The target is RNA pyrophosphohydrolase from Brucella ovis.

Target sequence: MSKHKGPTGAMVDPESLPYRPCVGLMVLNKAGLVWAGRRIVIPGDEMDGATQLWQMPQGGIDKGEDPAQAALRELYEETGMTSVSLLEEASDWINYDLPPHLVGLALKGKYRGQTQKWFAYRFEGDESEIAINPPPGGHTAEFDCWEWKPMADLPNLIVPFKRKVYEQVVATFRHLAA

Starting minibinder sequence: MPPPLSPAEQEELERRIDRLEASLPGLSPAKRARLRRLVRRYARRYAGRDHDDLFAYQVYFLAEALQAEQ

Here is the predicted structure of the unmutated complex.
């Protein structure tokens, strides 16, 4: 580390990868419950006990795309929902890091994790609007089923390496559940 | 369908799998072979897909399952 060049002692860390810019969406119903979908995985014995597959909608921000526009686009592409009203945009971006053993393997080896801008919406439509398998527009299905879940449960229902980011999202938006 | 990995991409995947395996000590030879086989399968299935982080989910739960079977 200290053998790298630079008058400031700066180093090029081979493991220093950028974050992938993404949006995340918390969609609440009138009862203050939050929409979550169960992620589709490749079947196998190794997945027989996996219960932490429940995720709020999320996706990458396209080059040049405004995050608010990306949020609505991802919501539609993954769930078919359009009848939503904005409740709150989180002021800060929230980072999550991949577990160290997955860095360089997951996310095409290009990213250390994601940086996420979060938006909270109220669902104002009929539940018949929700379409996940297949989703609208020929997009690949992300989820095989969905439920309205208590917001406080979500950090325990997501893949464990996203638990801390979900705790922060819940802390940011829990006043909306009242 | 995702395209097949190039020879360079395949070689890089093997290096990454070596690193993953080294991070999971105590697996039997059979479990190490299973880890490598399944991670290759997932990498091919998820290559170039919109679900980039789903590969991470799949590998995460595979690693947990193999360690729990000890």
């Amino acid at each position: 580390m200290s053998k790298h060049k630079g008058p400031t002692g700066a180093m090029v860390d081979p493991e220093s990868l950028p974050y992938r810019p993404c949006v995340g969406l918390m969609v609440l119903n009138k009862a203050g419950l939050v929409w979550a979908g169960r992620r589709i995985v490749i079947p196998g014995d190794e997945m027989d006990g996996a219960t932490q597959l429940w995720q709020m909608p999320q996706g990458g921000i396209d080059k040049g795309e405004d995050p608010a526009q990306a949020a609505l686009r991802e919501l539609y592409e993954e769930t078919g929902m359009t009848s939503v009203s904005l409740l709150e945009e989180a002021s800060d971006w929230i980072n999550y890091d991949l577990p160290p053993h997955l860095v360089g393997l997951a996310l095409k080896g290009k990213y250390r994790g994601q940086t996420q801008k979060w938006f909270a919406y109220r669902f104002e439509g009929d539940e018949s609007e929700i379409a996940i398998n297949p989703p609208p527009g020929g997009h690949t299905a992300e989820f095989d089923c969905w439920e309205w879940k208590p917001m406080a449960d979500l950090p325990n229902l997501i893949v464990p390496f996203k638990r801390k980011v979900y705790e922060q999202v819940v802390a940011t938006f829990r006043h909306l559940a009242a | 369908m995702p395209p097949p990995l190039s020879p360079a991409e395949q070689e890089e995947l093997e290096r990454r799998i070596d690193r993953l395996e080294a991070s999971l000590p105590g697996l039997s030879p059979a479990k190490r072979a299973r880890l490598r086989r399944l991670v290759r399968r997932y990498a091919r299935r998820y290559a170039g897909r919109d679900h980039d982080d789903l590969f991470a989910y799949q590998v995460y739960f595979l690693a947990e399952a193999l360690q729990a079977e000890q």

All structures and binding outcomes here were predicted by a model rather than measured.

## Variant 1: L20A, Y57D, Q58A

With L20A, Y57D and Q58A, recognition of the target was predicted to deteriorate. Binder Y57 had hydrogen-bonded to target Q55 and K162, whereas D57 formed salt bridges with target R39 and K162. Binder A58 gave up the glutamine's hydrogen bond to the target's I42 backbone, A20 traded target H101 for L105, and the binder shifted. No single swap could be blamed, and the starting design remained the reference, the best design so far.

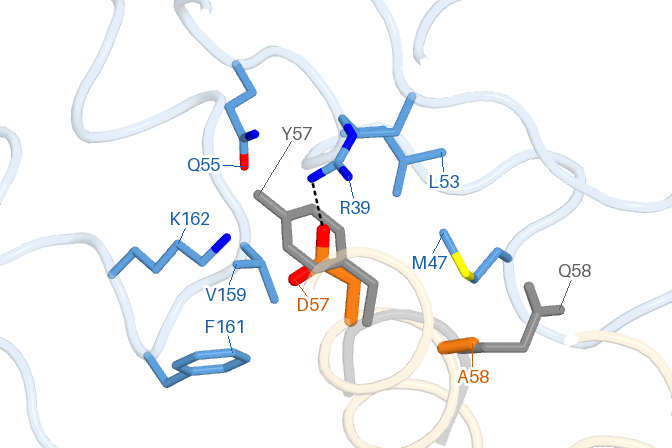
Y57D and Q58A near target R39, M47 and K162, with old side chains gray, new ones orange and target residues blue. Throughout, dashed lines are the polar contacts of just the one model drawn; a bond that most other predictions lack is treated as absent in the text.

## Variant 2: G48W

As a result of G48W, predicted affinity decreased sharply. The binder's loop glycine had only grazed target K108, and the tryptophan made a backbone hydrogen bond to it. However, binder Y42 lost target I42 and E46, suggesting that the bulky ring disturbed the seating of helix 2.

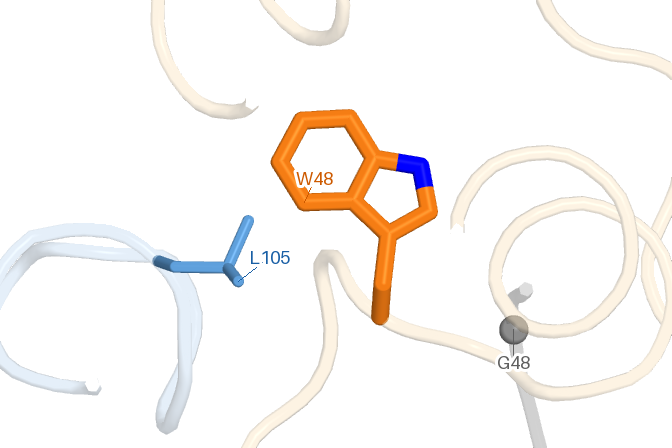
G48W with target L105, the old binder overlaid on the new pose.

## Variant 3: V39W, H51Q, L54E

Carrying V39W, H51Q and L54E, the modelled complex appeared far less stable than the reference. Each swap added contact: binder W39 leaned on target L105, Q51 hydrogen-bonded to target R20, and E54 replaced leucine packing against target R39 with a salt bridge. But the binder moved, losing its L20 contact with target H101 and its R34 salt bridge with target E46, which may have outweighed the gains.

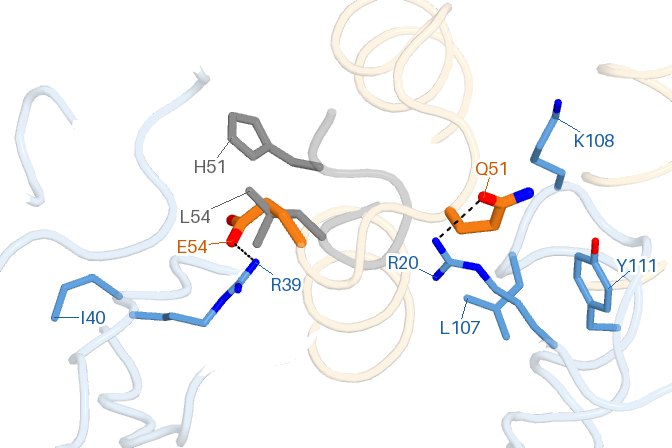
H51Q and L54E near target R20, R39 and Y111, the old binder overlaid on the new pose.

## Variant 4: Y46A, H51K

Applied to this binder, Y46A and H51K were predicted to be detrimental. Binder K51 gained a salt bridge with target E142, but trimming Y46 removed a ring that had rested on target I42. Binder Y42 also left I42, so uncovering that hydrophobic side chain was a plausible cost.

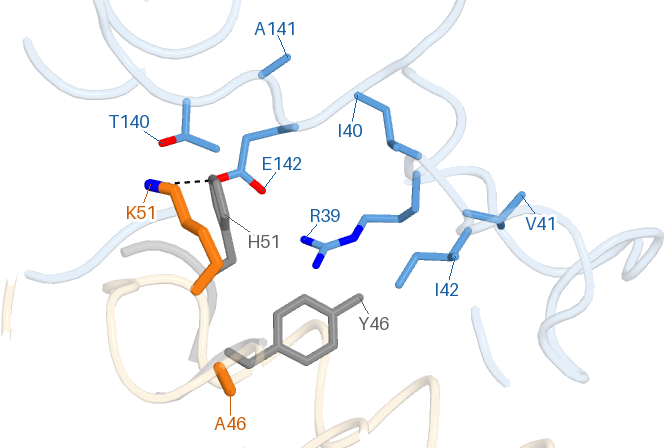
H51K and Y46A near target I42 and E142.

## Variant 5: Y57D

The computed effect of Y57D alone on binding was favorable. In helix 3 of the binder, the tyrosine had lain against target R39, V159, F161 and K162. Aspartate kept the V159 contact and formed salt bridges with R39 and K162, so a small acid probably suited this basic patch better. The loss in variant 1 thus pointed to L20A, Q58A or the combination. This design became the reference.

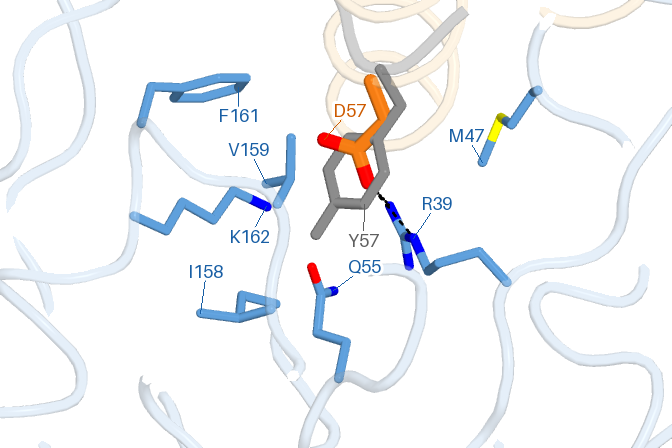
Y57D among target R39, V159, F161 and K162.

## Variant 6: L38T, D50G, F61Q

The L38T, D50G, F61Q form was expected to grip the target less tightly. Binder F61 had nestled among target residues including M47, L53, V159 and P160. Glutamine retained the V159 packing and hydrogen-bonded to the target's Q52 backbone. Binder positions 38 and 50 hardly met the target before or after, though glycine may have loosened the loop. The causes could not be separated.

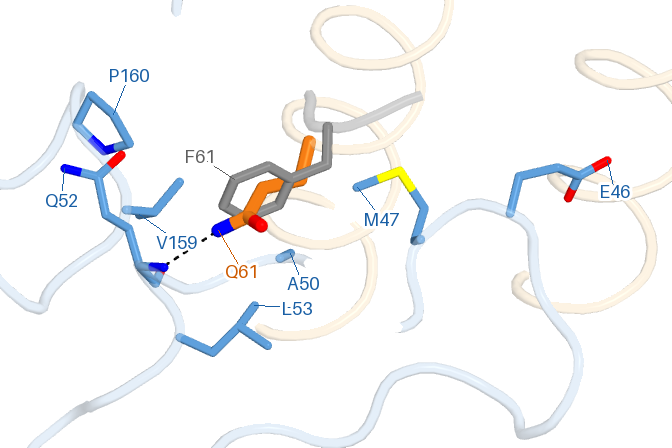
F61Q near target M47, Q52, L53 and V159.

## Variant 7: A63V

With A63V, recognition was predicted to continue essentially unaltered. Neither alanine nor valine at this helix 3 position held a steady contact with the target, and the swap was not kept.

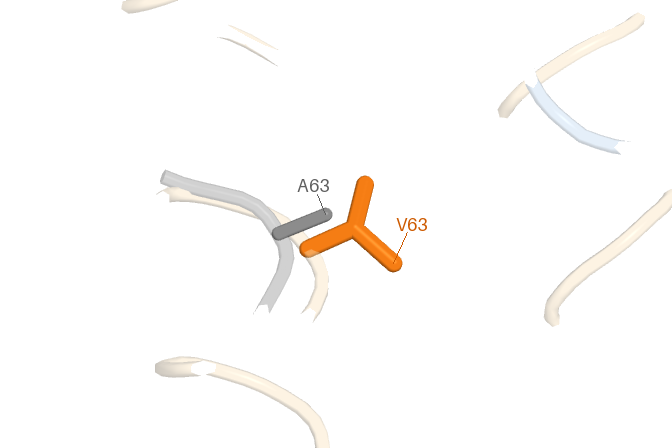
A63V, with no target residue near enough to draw.

## Variant 8: D50N

As a result of D50N, predicted affinity decreased. The binder's loop aspartate had brushed target R20 and E142, while asparagine hydrogen-bonded to target E77. Elsewhere, binder V59 lost target L105. Since variant 6 also removed D50, its charge or its influence on the loop may have mattered, though its sparse contacts did not settle this.

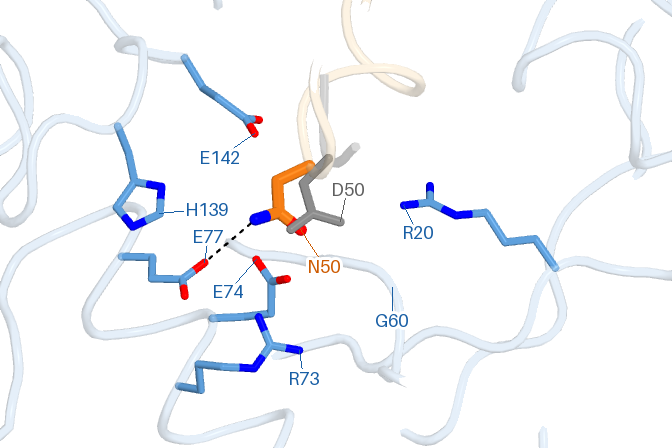
D50N near target R20, E77 and E142.

## Variant 9: L20M, R45V, F61Q

Carrying L20M, R45V and F61Q, the modelled complex appeared slightly more stable than the reference. Binder M20 kept the leucine's contacts with target H101 and L105. Binder V45 settled against target I42, which arginine had only skimmed, and binder Y46 rejoined it there. This time binder Q61 stayed against target M47 and L53 and hydrogen-bonded to the T51 backbone. Better cover of I42 may have helped, and all three swaps were kept.

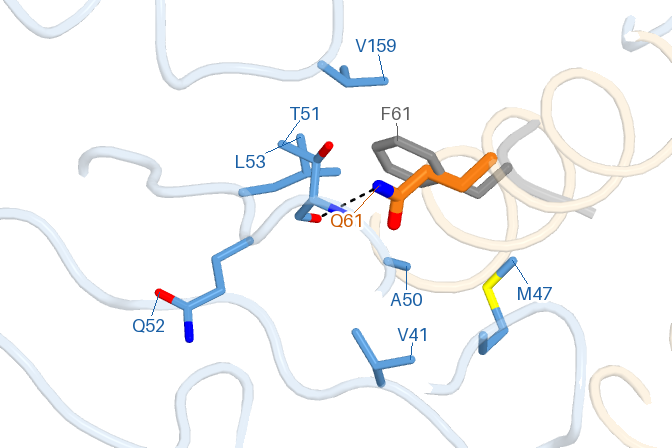
F61Q near target M47, T51 and L53.

## Variant 10: S23I, A63V, A65R

Applied together, S23I, A63V and A65R were predicted to be slightly beneficial. Binder I23 touched target H101 as serine had, and V63 now joined it. Binder R65 reached further than alanine, hydrogen-bonding to the backbone of target E46 and D48. A63V had been neutral on an earlier reference, which hinted at a contribution from the other swaps. All three were carried forward.

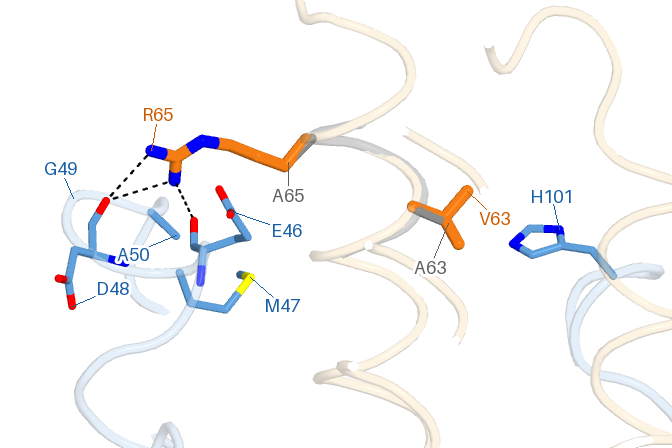
A65R and A63V near target E46, D48 and H101.

## Variant 11: I23R, D57Y, Q58A

With I23R, D57Y and Q58A, recognition was predicted to deteriorate severely. Restoring binder Y57 broadened packing but removed the salt bridges to target R39 and K162. Binder A58 again lost target V41 and I42, including the backbone hydrogen bond. Binder R23 gained a bond to the target's P100 backbone, apparently too little to offset the polar anchors lost from helix 3.

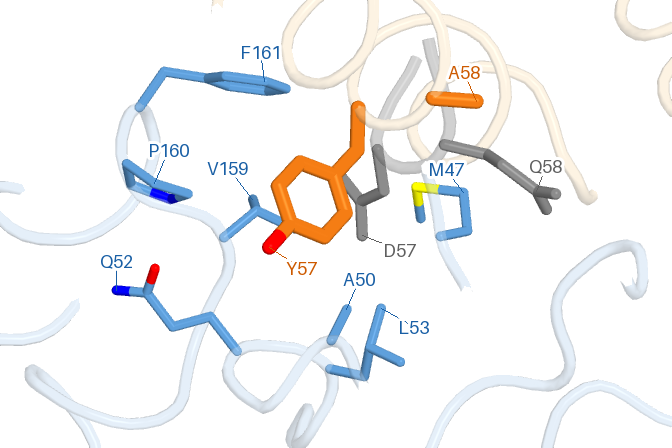
D57Y and Q58A near target M47, L53, V159 and F161.

## Variant 12: L54P, D57Y

As a result of L54P and D57Y, computed affinity decreased. Binder Y57 hydrogen-bonded to target Q55 and K162 in place of the aspartate's salt bridges. Proline largely withdrew from target R39 and E142, where the leucine had rested, and may also have strained helix 3. Either change could have contributed.

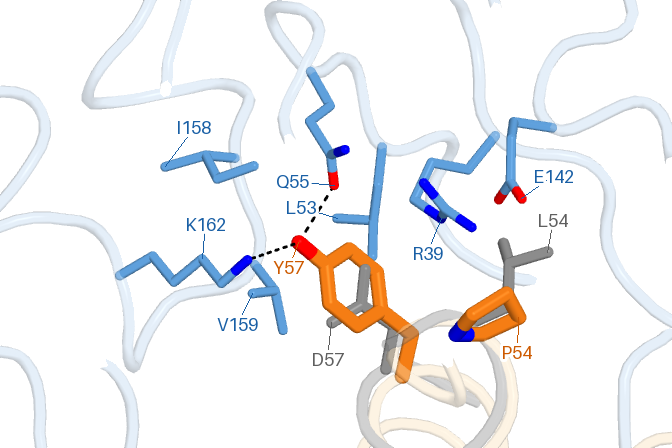
D57Y and L54P near target R39, Q55, E142 and K162.

## Variant 13: Q10R

Carrying Q10R, the modelled complex appeared about as stable as the reference. This helix 1 position had no lasting target contact with either side chain, and the swap was dropped.

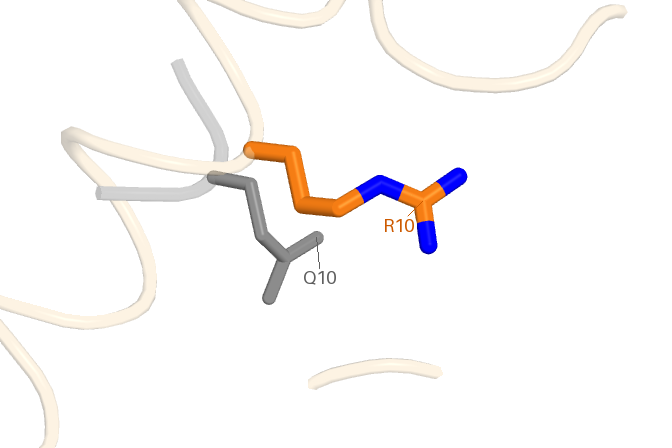
Q10R, with no target residue within drawing range.

## Variant 14: G48A, V59T

Applied to this binder, G48A and V59T were predicted to be slightly beneficial. Binder T59 lay against target L102 just as the similarly shaped valine had, and loop position 48 stayed clear of the target. Binder Y46 and H51 gained hydrogen bonds to the backbone of target I42 and A141, respectively. The swapped residues' own contacts did not explain the gain, but both entered the reference.

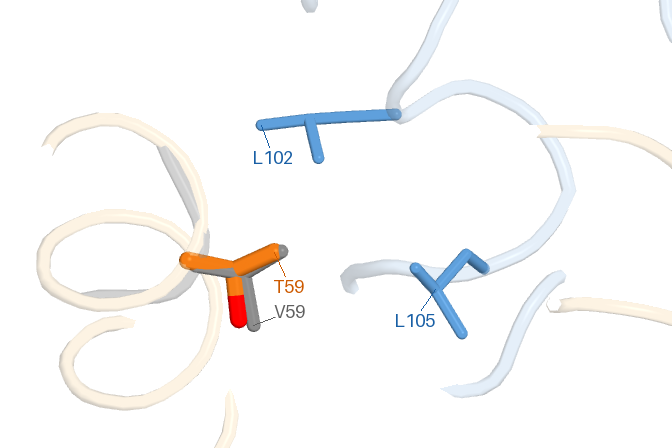
V59T beside target L102 and L105.

## Variant 15: H51N

The predicted effect of H51N on binding was neutral. Binder H51 had touched target T140 and bonded to the A141 backbone, while asparagine hydrogen-bonded to target E142 instead. This looked like an even trade, and histidine stayed.

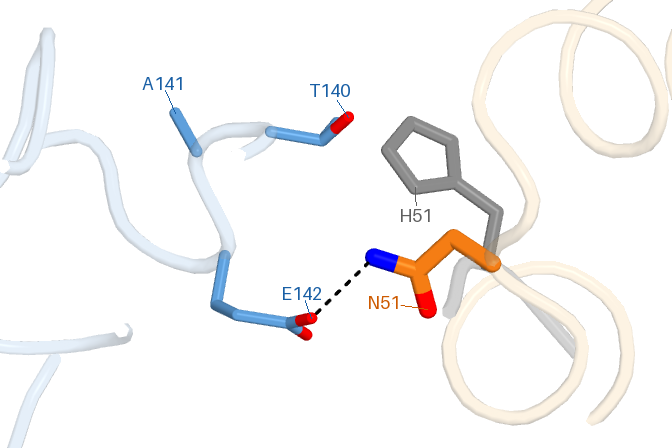
H51N beside target T140, A141 and E142.

## Variant 16: D53E

The D53E form was expected to grip the target about as tightly. The longer acid kept the salt bridges to target R39 and K162, added another to target R20, and hydrogen-bonded to target Q58 and Q114. Losses elsewhere, including binder R16's bond to the target's G104 backbone, may have cancelled these gains. The reference kept D53.

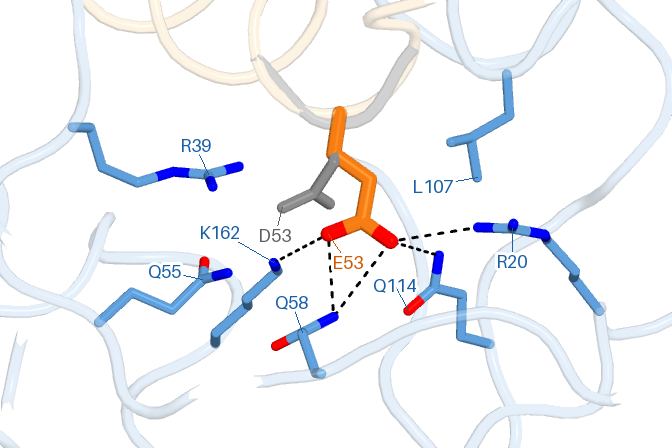
D53E among target R20, R39, Q58, Q114 and K162.

## Variant 17: Q10L, I23R, A56L

With Q10L, I23R and A56L, recognition was predicted to remain much the same. Binder L56 filled space among target L98, L102, A106 and F161, which alanine had scarcely reached. Binder R23 kept target H101 and bonded to the P100 and V103 backbone, while binder position 10 remained out of contact. The added contacts brought no clear benefit, and none of the swaps was kept.

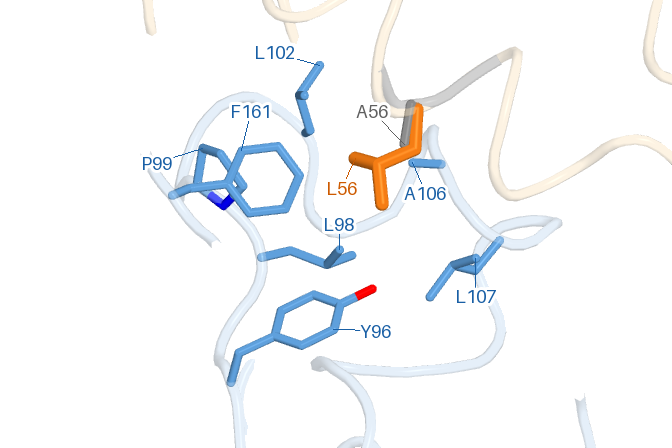
A56L among target L98, L102, A106 and F161.

## Variant 18: M20Y, H51Y, L54G

The M20Y, H51Y, L54G form was predicted to grip the target far less tightly. Binder Y20 added contact with target L102, and Y51 moved from target T140 and A141 to R20 and E142. Glycine at binder position 54 gave up the packing against target R39 and probably destabilized helix 3, although crowding by either new ring could not be excluded. The reference stood.

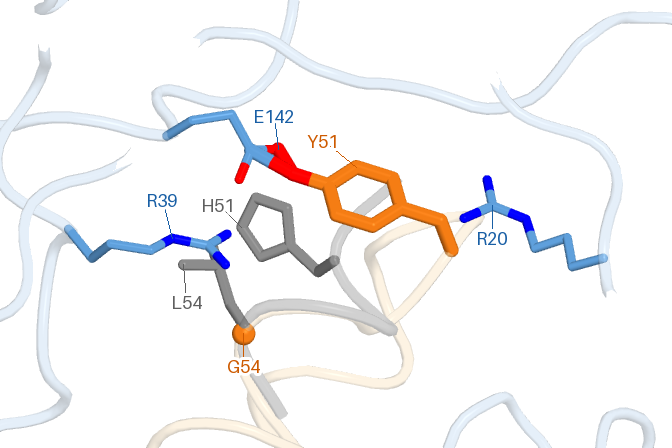
H51Y and L54G near target R20, R39 and E142, the old binder overlaid on the new pose.

## The final design

The best design was variant 14, predicted to bind far better than the start. It carried L20M, S23I, R45V, G48A, Y57D, V59T, F61Q, A63V and A65R.

Final sequence: MPPPLSPAEQEELERRIDRMEAILPGLSPAKRARLRRLVRRYARVYAARDHDDLFADQTYQLVERLQAEQ

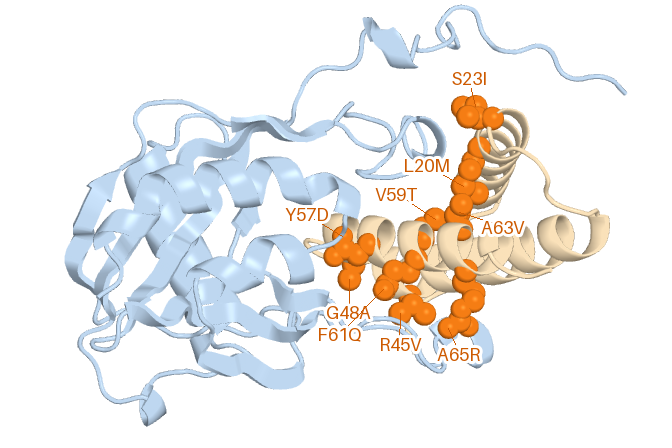
The final complex, with the target pale blue, the binder pale orange and side chains that differ from the start as orange spheres.

## What this target wants

The predictions favored acids at binder positions 53 and 57, facing the target's basic patch at R39 and K162. Y57D was the only swap that improved predicted binding on its own, and position 53 accepted either aspartate or glutamate. Beside them, the best designs kept L54 against target R39 and binder Q58 bonded to the target's I42 backbone, though both were only ever changed alongside other swaps.

Around this center, the favored designs covered two target surfaces with largely nonpolar side chains. Binder Y42, V45 and Y46 surrounded target I42, while binder M20, I23, F55, T59 and V63 lined the target stretch from H101 to A106. Binder Y60, never varied, lay against target V159, P160 and F161. Long polar side chains at binder positions 16, 61 and 65 supplied hydrogen bonds to the target's backbone.

The predictions disfavored tryptophan at binder position 48 and asparagine in place of D50. Less certainly, since the swaps came in groups, they also disfavored replacing L54 or cutting Y46 or Q58 to alanine. Extra contacts alone often earned nothing, and the largest predicted losses came when a new aromatic ring was accompanied by the loss of established contacts elsewhere.